Student: How does a nanobody grip exposed leucines surrounded by charged and polar side chains? That is the problem at this site on a Prolixibacteraceae RelE/ParE family toxin.

Target: MKVSYSKQFIKDIKKYPQFKNKMKEIIADFQNAESLLNISHIKKLQSTTDNDYRLRVGNFRIGFSKNENTIFFKRFLHRKDIYKYFP

Starting nanobody: QVQLQESGGGLVQPGGSLRLSCIASGRTSSIYYMGWFRQVPGKERTFVSGINLSSGRTYYVNSVKGRFTISRDRAKNTVYLQMNSLKPEDTAVYYCAAEASTPSEIYWGQGTQVTVSS

Folding the sequences together gives this model.
Amino acid sequence: MKVSYSKQFIKDIKKYPQFKNKMKEIIADFQNAESLLNISHIKKLQSTTDNDYRLRVGNFRIGFSKNENTIFFKRFLHRKDIYKYFP
Amino acid sequence: QVQLQESGGGLVQPGGSLRLSCIASGRTSSIYYMGWFRQVPGKERTFVSGINLSSGRTYYVNSVKGRFTISRDRAKNTVYLQMNSLKPEDTAVYYCAAEASTPSEIYWGQGTQVTVSS
């Protein structure tokens, strides 16, 4: 699948350099996947506008959307914060 | 809407075999990928196997490679999971899943219990 990133996602990731290698693995997994079903720990969110999803990464969450074959990473936040700021 | 119905779970001894089936019904025309996940109590669902319905390309988690085989019957809107050489660690509720492309949606079955015990 094709992968793109929001400016806010990039800022979020820079706050947690300890996840740099794990994030590279996750991005590669999405690039090599044919479907979200190739990836564990994804949850579809109820959405009124976008097709938004959440991926669990330990105590953190990635918020992203999917349109056709394109993944748009939007947020990387601790589980206690993701519900406040994503979608 | 899409409904997924699993069958074929049960109790089996270590080294035994089971074949799971999943039948898709409803608006299935945009479904392009189907697969199997499993869940043990207290943990999240994890990927087991998947298949692209058009190309027939298959995917497996490493722990089941060589033991499990996913296949499809396109005429029946059905996918199968042949599980051979079953181990106690394969004990879980197995869920069928499907992804539709237009709009992007993920559908889940109700699950079928697989128990591997002596």

Tutor: It has to cover the leucines while satisfying their polar neighbours. Initially, binder Tyr33, Phe37, Phe47 and several CDR3 residues surround target Leu37, while CDR2 meets target Glu34. Numbering is sequential along each chain. All structures and binding effects here are computed rather than measured.

Student: Does Tyr33Arg make a better or a worse binder?

Tutor: A far worse one, by prediction. This CDR1 tyrosine lies against target Ser35, Leu37 and Asn38, hydrogen-bonding to the last. Arginine yields no reliable pose, perhaps because a flexible, charged chain replaces the ring poorly.

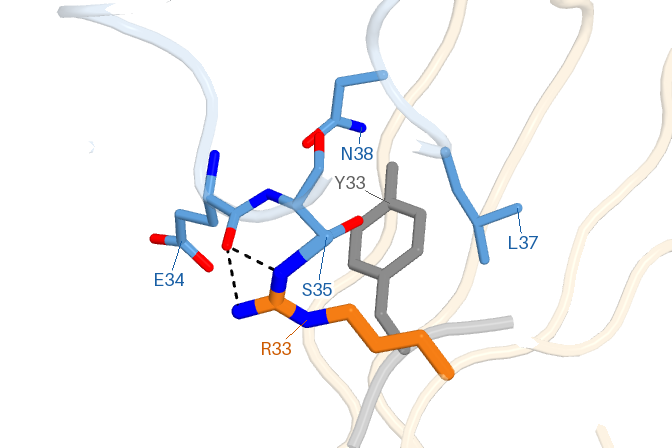
Tyr33Arg, with the old side chain gray, the new one orange, and target Glu34, Ser35, Leu37 and Asn38 blue. Each close-up shows one of several predicted models, with close polar atoms joined by dashes; the description keeps to bonds found in a majority of the models.

Student: What is your verdict on Ala97Gly: a help, a hindrance, or neither?

Tutor: A predicted help, and it becomes the running best. Alanine in CDR3 rests against target Leu37, which glycine only grazes. Removing the methyl may let the binder settle differently: its Tyr32 trades a hydrogen bond to target Glu34 for one to Lys66, and its Ser104 gains a backbone hydrogen bond to target Tyr53.

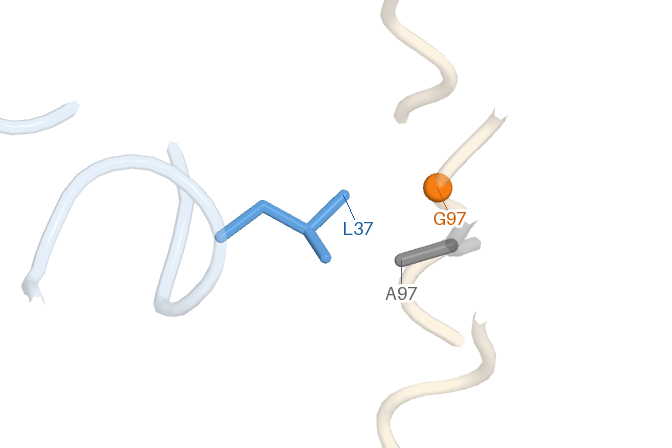
Ala97Gly beside target Leu37.

Student: Does Asn52Arg + Tyr59Phe weaken the interaction?

Tutor: No, the modelled interaction tightens, and both CDR2 mutations are carried forward. Asn52 scarcely reaches target Glu34 in the running best, whereas arginine forms a salt bridge with it. Phe59 loses tyrosine's hydrogen bond to that glutamate but still lies against it. Charge pairing may help, though neither mutation is tested alone.

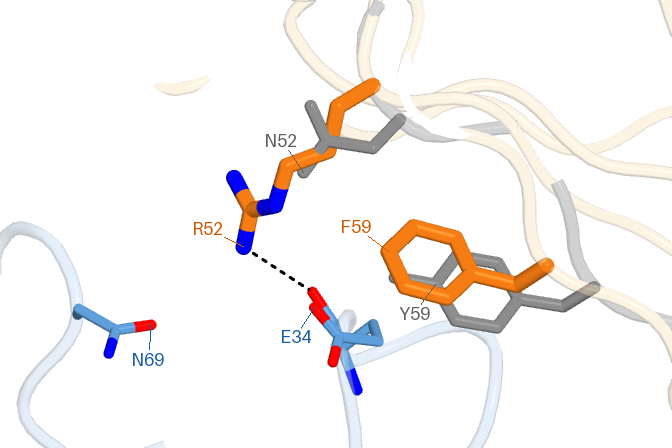
Asn52Arg + Tyr59Phe with target Glu34 and Asn69.

Student: Can you tell me whether Ser104Arg improves or worsens binding?

Tutor: It greatly worsens predicted binding. This CDR3 serine nestles against target Asn51 and Tyr53, hydrogen-bonding to Tyr53 and, through backbone, to both Lys44 and Tyr53. No convincing complex emerges with arginine, which is probably too large here.

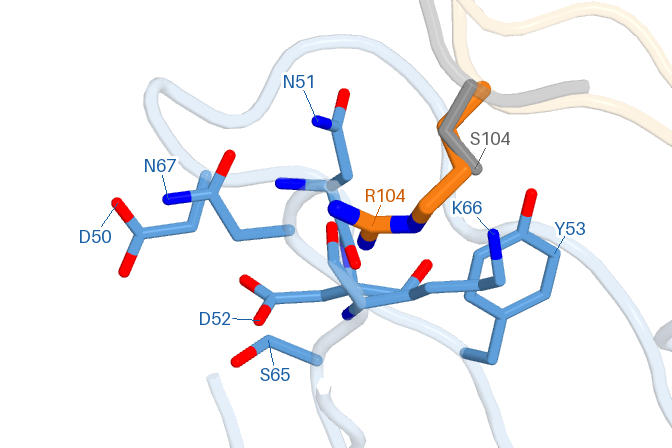
Ser104Arg laid onto the earlier pose, near target Asn51, Tyr53 and Lys66.

Student: Explain what Arg52His + Ser104His does to binding.

Tutor: It is expected to impair binding severely. His52 loses the salt bridge to target Glu34. His104 touches target Asn51 and Lys66 but lacks serine's hydrogen bonds. Either loss could be responsible.

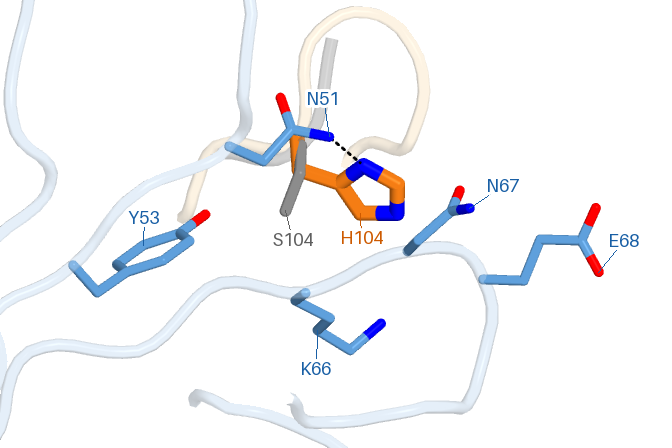
Ser104His with target Asn51, Tyr53 and Lys66.

Student: Could you assess whether Gly97Leu makes a better or a worse binder?

Tutor: A much worse one in the predictions, with no dependable pose. Glycine sits just within reach of target Leu37, so leucine probably crowds it. That fits glycine's advantage over alanine.

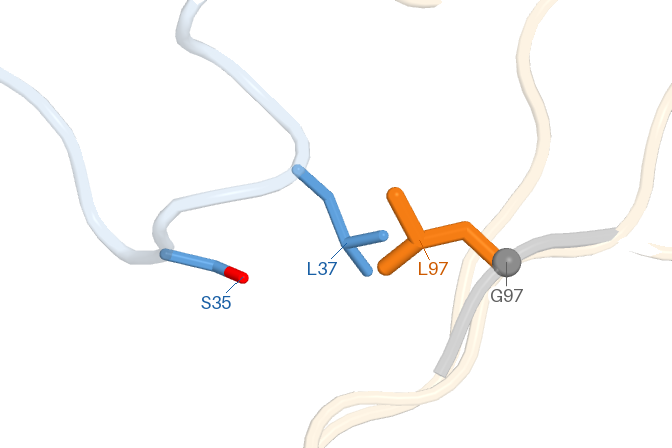
Gly97Leu laid onto the earlier pose, with target Ser35 and Leu37.

Student: Is Ser104Asn a help, a hindrance, or neither?

Tutor: A large computed hindrance. Asparagine merely brushes target Lys44, Asn51, Tyr53 and Lys66, and serine's hydrogen bonds disappear. Neighbouring binder Glu105 also loses its backbone bond to Tyr53. Even a modestly larger polar group seems to dislodge this loop.

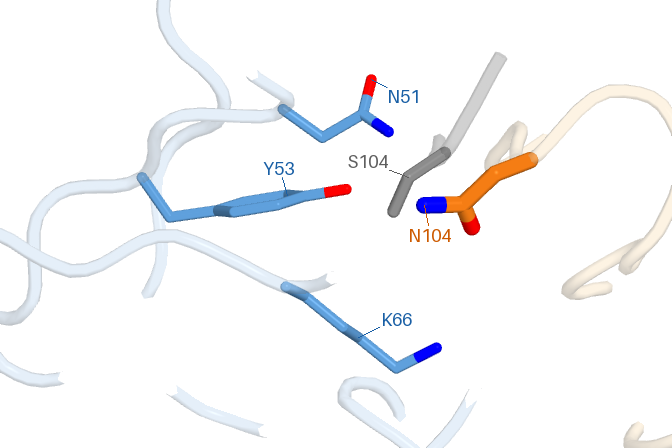
Ser104Asn with target Asn51, Tyr53 and Lys66.

Student: Does Met34Val weaken the interaction?

Tutor: No, the predicted interaction is essentially unaffected. Neither side chain at this CDR1 position makes lasting contact with the target. The running best keeps methionine.

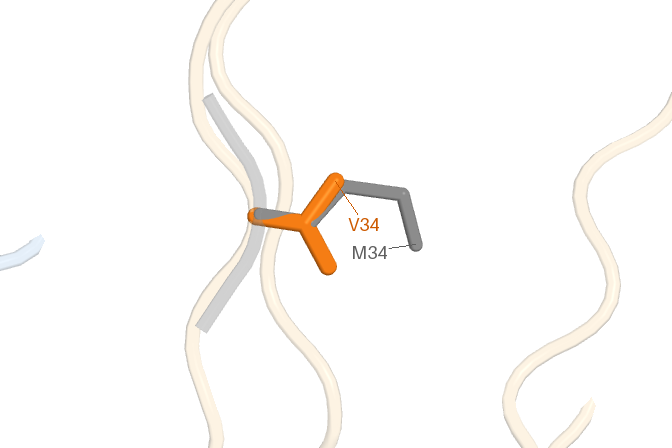
Met34Val, with no target residue near enough to draw.

Student: Does Tyr33His improve or worsen binding?

Tutor: It worsens modelled binding sharply. Histidine still meets target Ser35 and Leu37 and adds a hydrogen bond to Asn38, but loses tyrosine's contact with Glu34. Binder Glu99 and Ser104 also lose contacts, suggesting that the smaller ring changes how CDR3 sits.

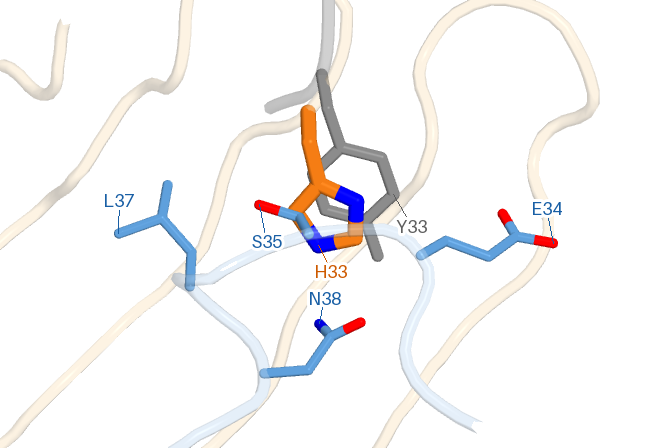
Tyr33His with target Glu34, Ser35, Leu37 and Asn38.

Student: Explain what Tyr33Leu does to binding.

Tutor: It greatly impairs predicted binding, leaving no trustworthy pose. Hydrophobicity alone apparently cannot replace tyrosine's flat ring across target Glu34, Ser35 and Leu37.

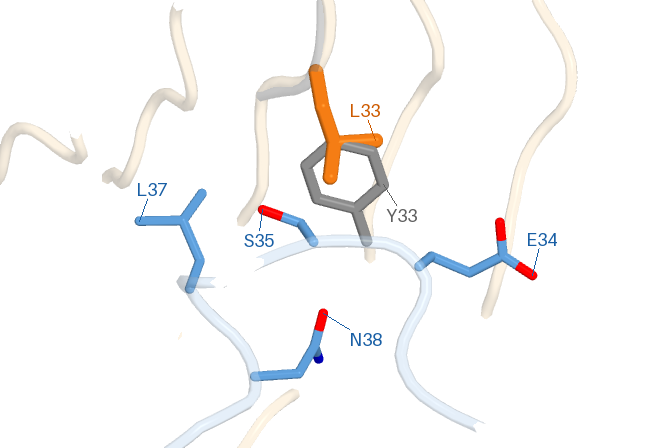
Tyr33Leu laid onto the earlier pose, with target Glu34, Ser35, Leu37 and Asn38.

Student: Would Phe59Leu give a better or a worse binder?

Tutor: Neither; computed binding stays comparable, and phenylalanine remains. Leucine leaves target Glu34 and only skims Asn38, and binder Arg52 loses its salt bridge. New contacts may compensate: binder Tyr33 hydrogen-bonds to target Asn38, and binder Glu44 pairs with target Arg56.

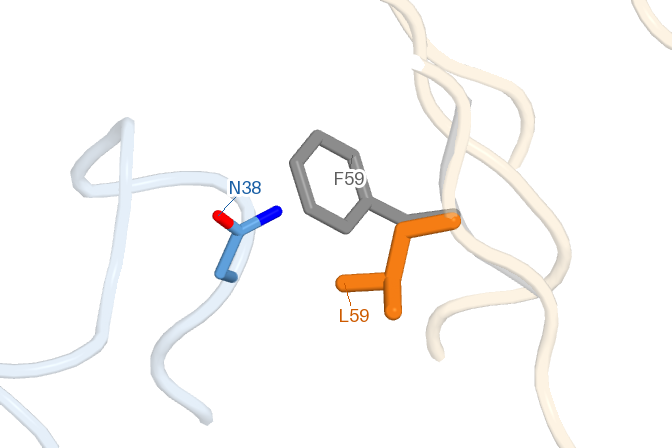
Phe59Leu near target Asn38, with the old binder laid onto the new pose.

Student: Could you give me your verdict on Tyr33Trp + Ile106Arg?

Tutor: A major predicted hindrance, with no credible pose. Ile106 in CDR3 covers target Leu36, Leu37 and Ile42, an unwelcoming patch for a charge, while tryptophan may overfill tyrosine's place. Their effects cannot be separated.

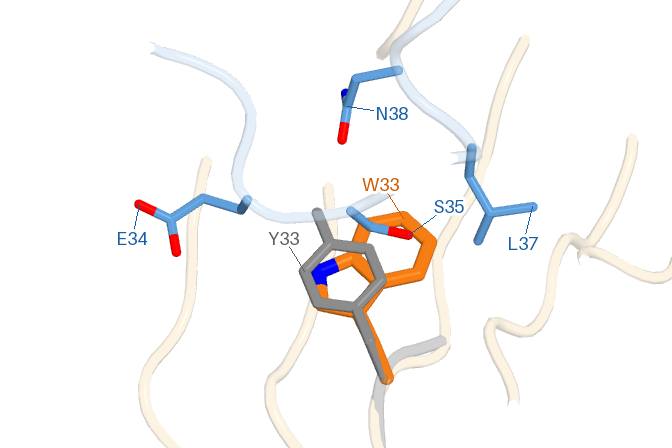
Tyr33Trp laid onto the earlier pose, with target Glu34, Ser35, Leu37 and Asn38.

Student: Does Tyr32Asp + Phe59His weaken the interaction?

Tutor: Yes, it greatly weakens the modelled interaction. Tyr32 in CDR1 hydrogen-bonds to target Lys66, whereas the shorter aspartate makes no persistent contact. His59 lies against target Glu34 as phenylalanine does. Lost reach at position 32 is a plausible cause, but histidine may contribute.

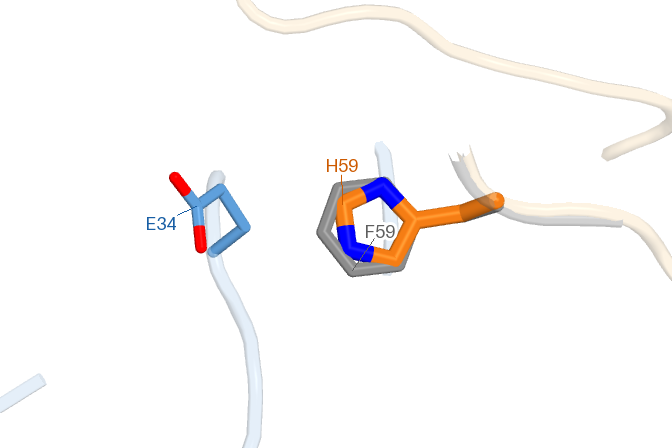
Phe59His beside target Glu34, with the old binder laid onto the new pose.

Student: Can you tell me whether Ala98Phe improves or worsens binding?

Tutor: It worsens predicted binding. Both side chains at this CDR3 position hardly reach target Leu37. Binder Glu99 gains contact with that leucine and binder Glu105 loses packing against target Lys44, but these shifts do not clearly explain the result.

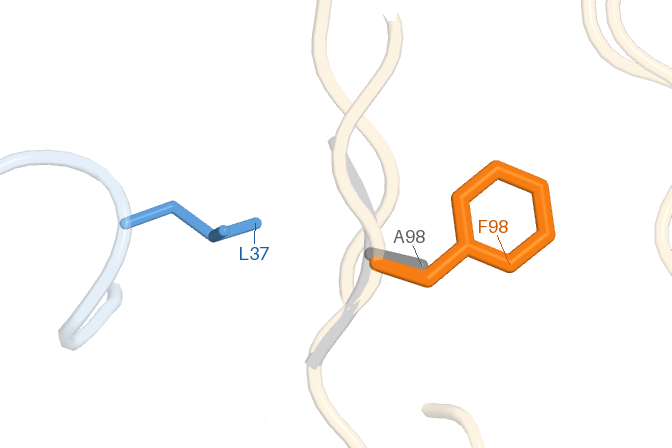
Ala98Phe near target Leu37.

Student: Explain what Glu105Asn does to binding.

Tutor: It enhances predicted binding and joins the running best. Asparagine gives up this CDR3 glutamate's packing and salt bridge with target Lys44, keeping the backbone hydrogen bond to target Tyr53. The contacts do not explain the gain; possibly the salt bridge fails to repay the cost of stripping water from the charges.

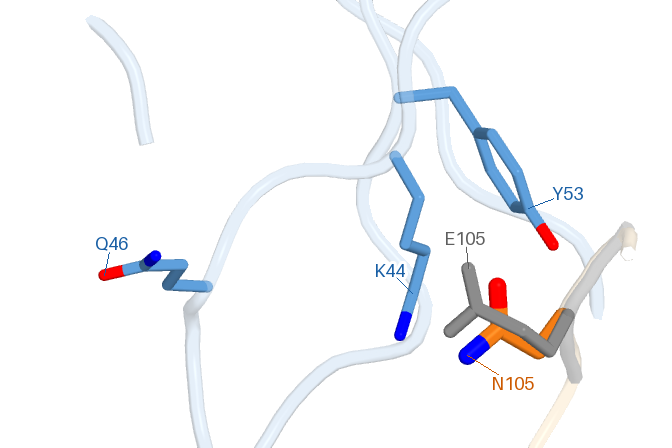
Glu105Asn with target Lys44, Gln46 and Tyr53.

Student: Does Ala100Ser turn this into a better or a worse binder?

Tutor: Neither; it is expected to stay comparable. This CDR3 position has no consistent target contact with either side chain, and alanine stays.

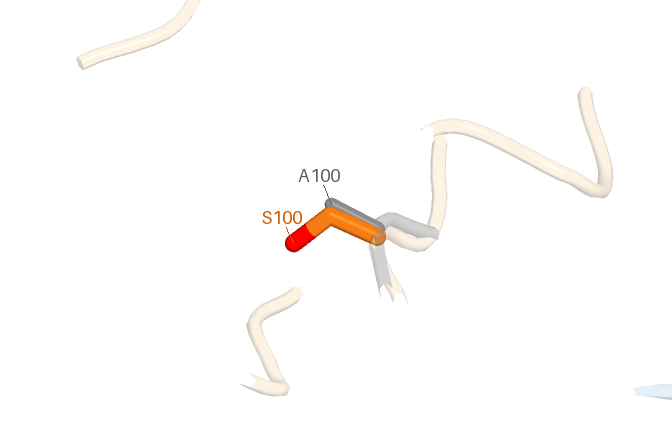
Ala100Ser, with no target residue near enough to draw.

Student: Which design is best overall?

Tutor: The one carrying Asn52Arg + Tyr59Phe + Ala97Gly + Glu105Asn, predicted to bind far better than the start, with a confidently modelled interface.

Final nanobody: QVQLQESGGGLVQPGGSLRLSCIASGRTSSIYYMGWFRQVPGKERTFVSGIRLSSGRTFYVNSVKGRFTISRDRAKNTVYLQMNSLKPEDTAVYYCGAEASTPSNIYWGQGTQVTVSS

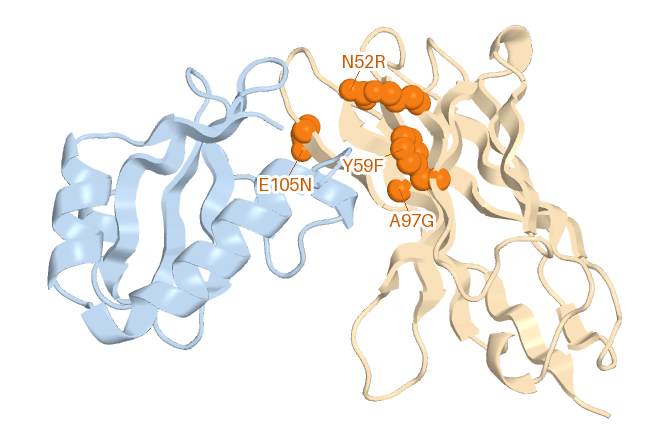
The final complex, with the target pale blue, the binder pale orange and side chains that differ from the start as orange spheres.

Student: So what does this target want from a binder?

Tutor: The predictions favor hydrophobic cover for target Leu37, supplied by binder Tyr33, Phe37, Ile106 and Trp108, with glycine leaving room at 97. Tyrosine outperforms every replacement tried at 33.

Around that core, they favor a small serine at 104, hydrogen-bonding to target Lys44, Asn51 and Tyr53, and neutral asparagine over glutamate at 105. Binder Tyr32 and Glu99 engage target Lys66, although Glu99 is never varied. Binder Arg52 and Phe59 together suit target Glu34, with leucine tolerated at 59.

They disfavor added bulk at binder positions 97, 98 and 104. Aspartate at 32 and arginine at 106 also look risky, though that evidence comes only from paired mutations.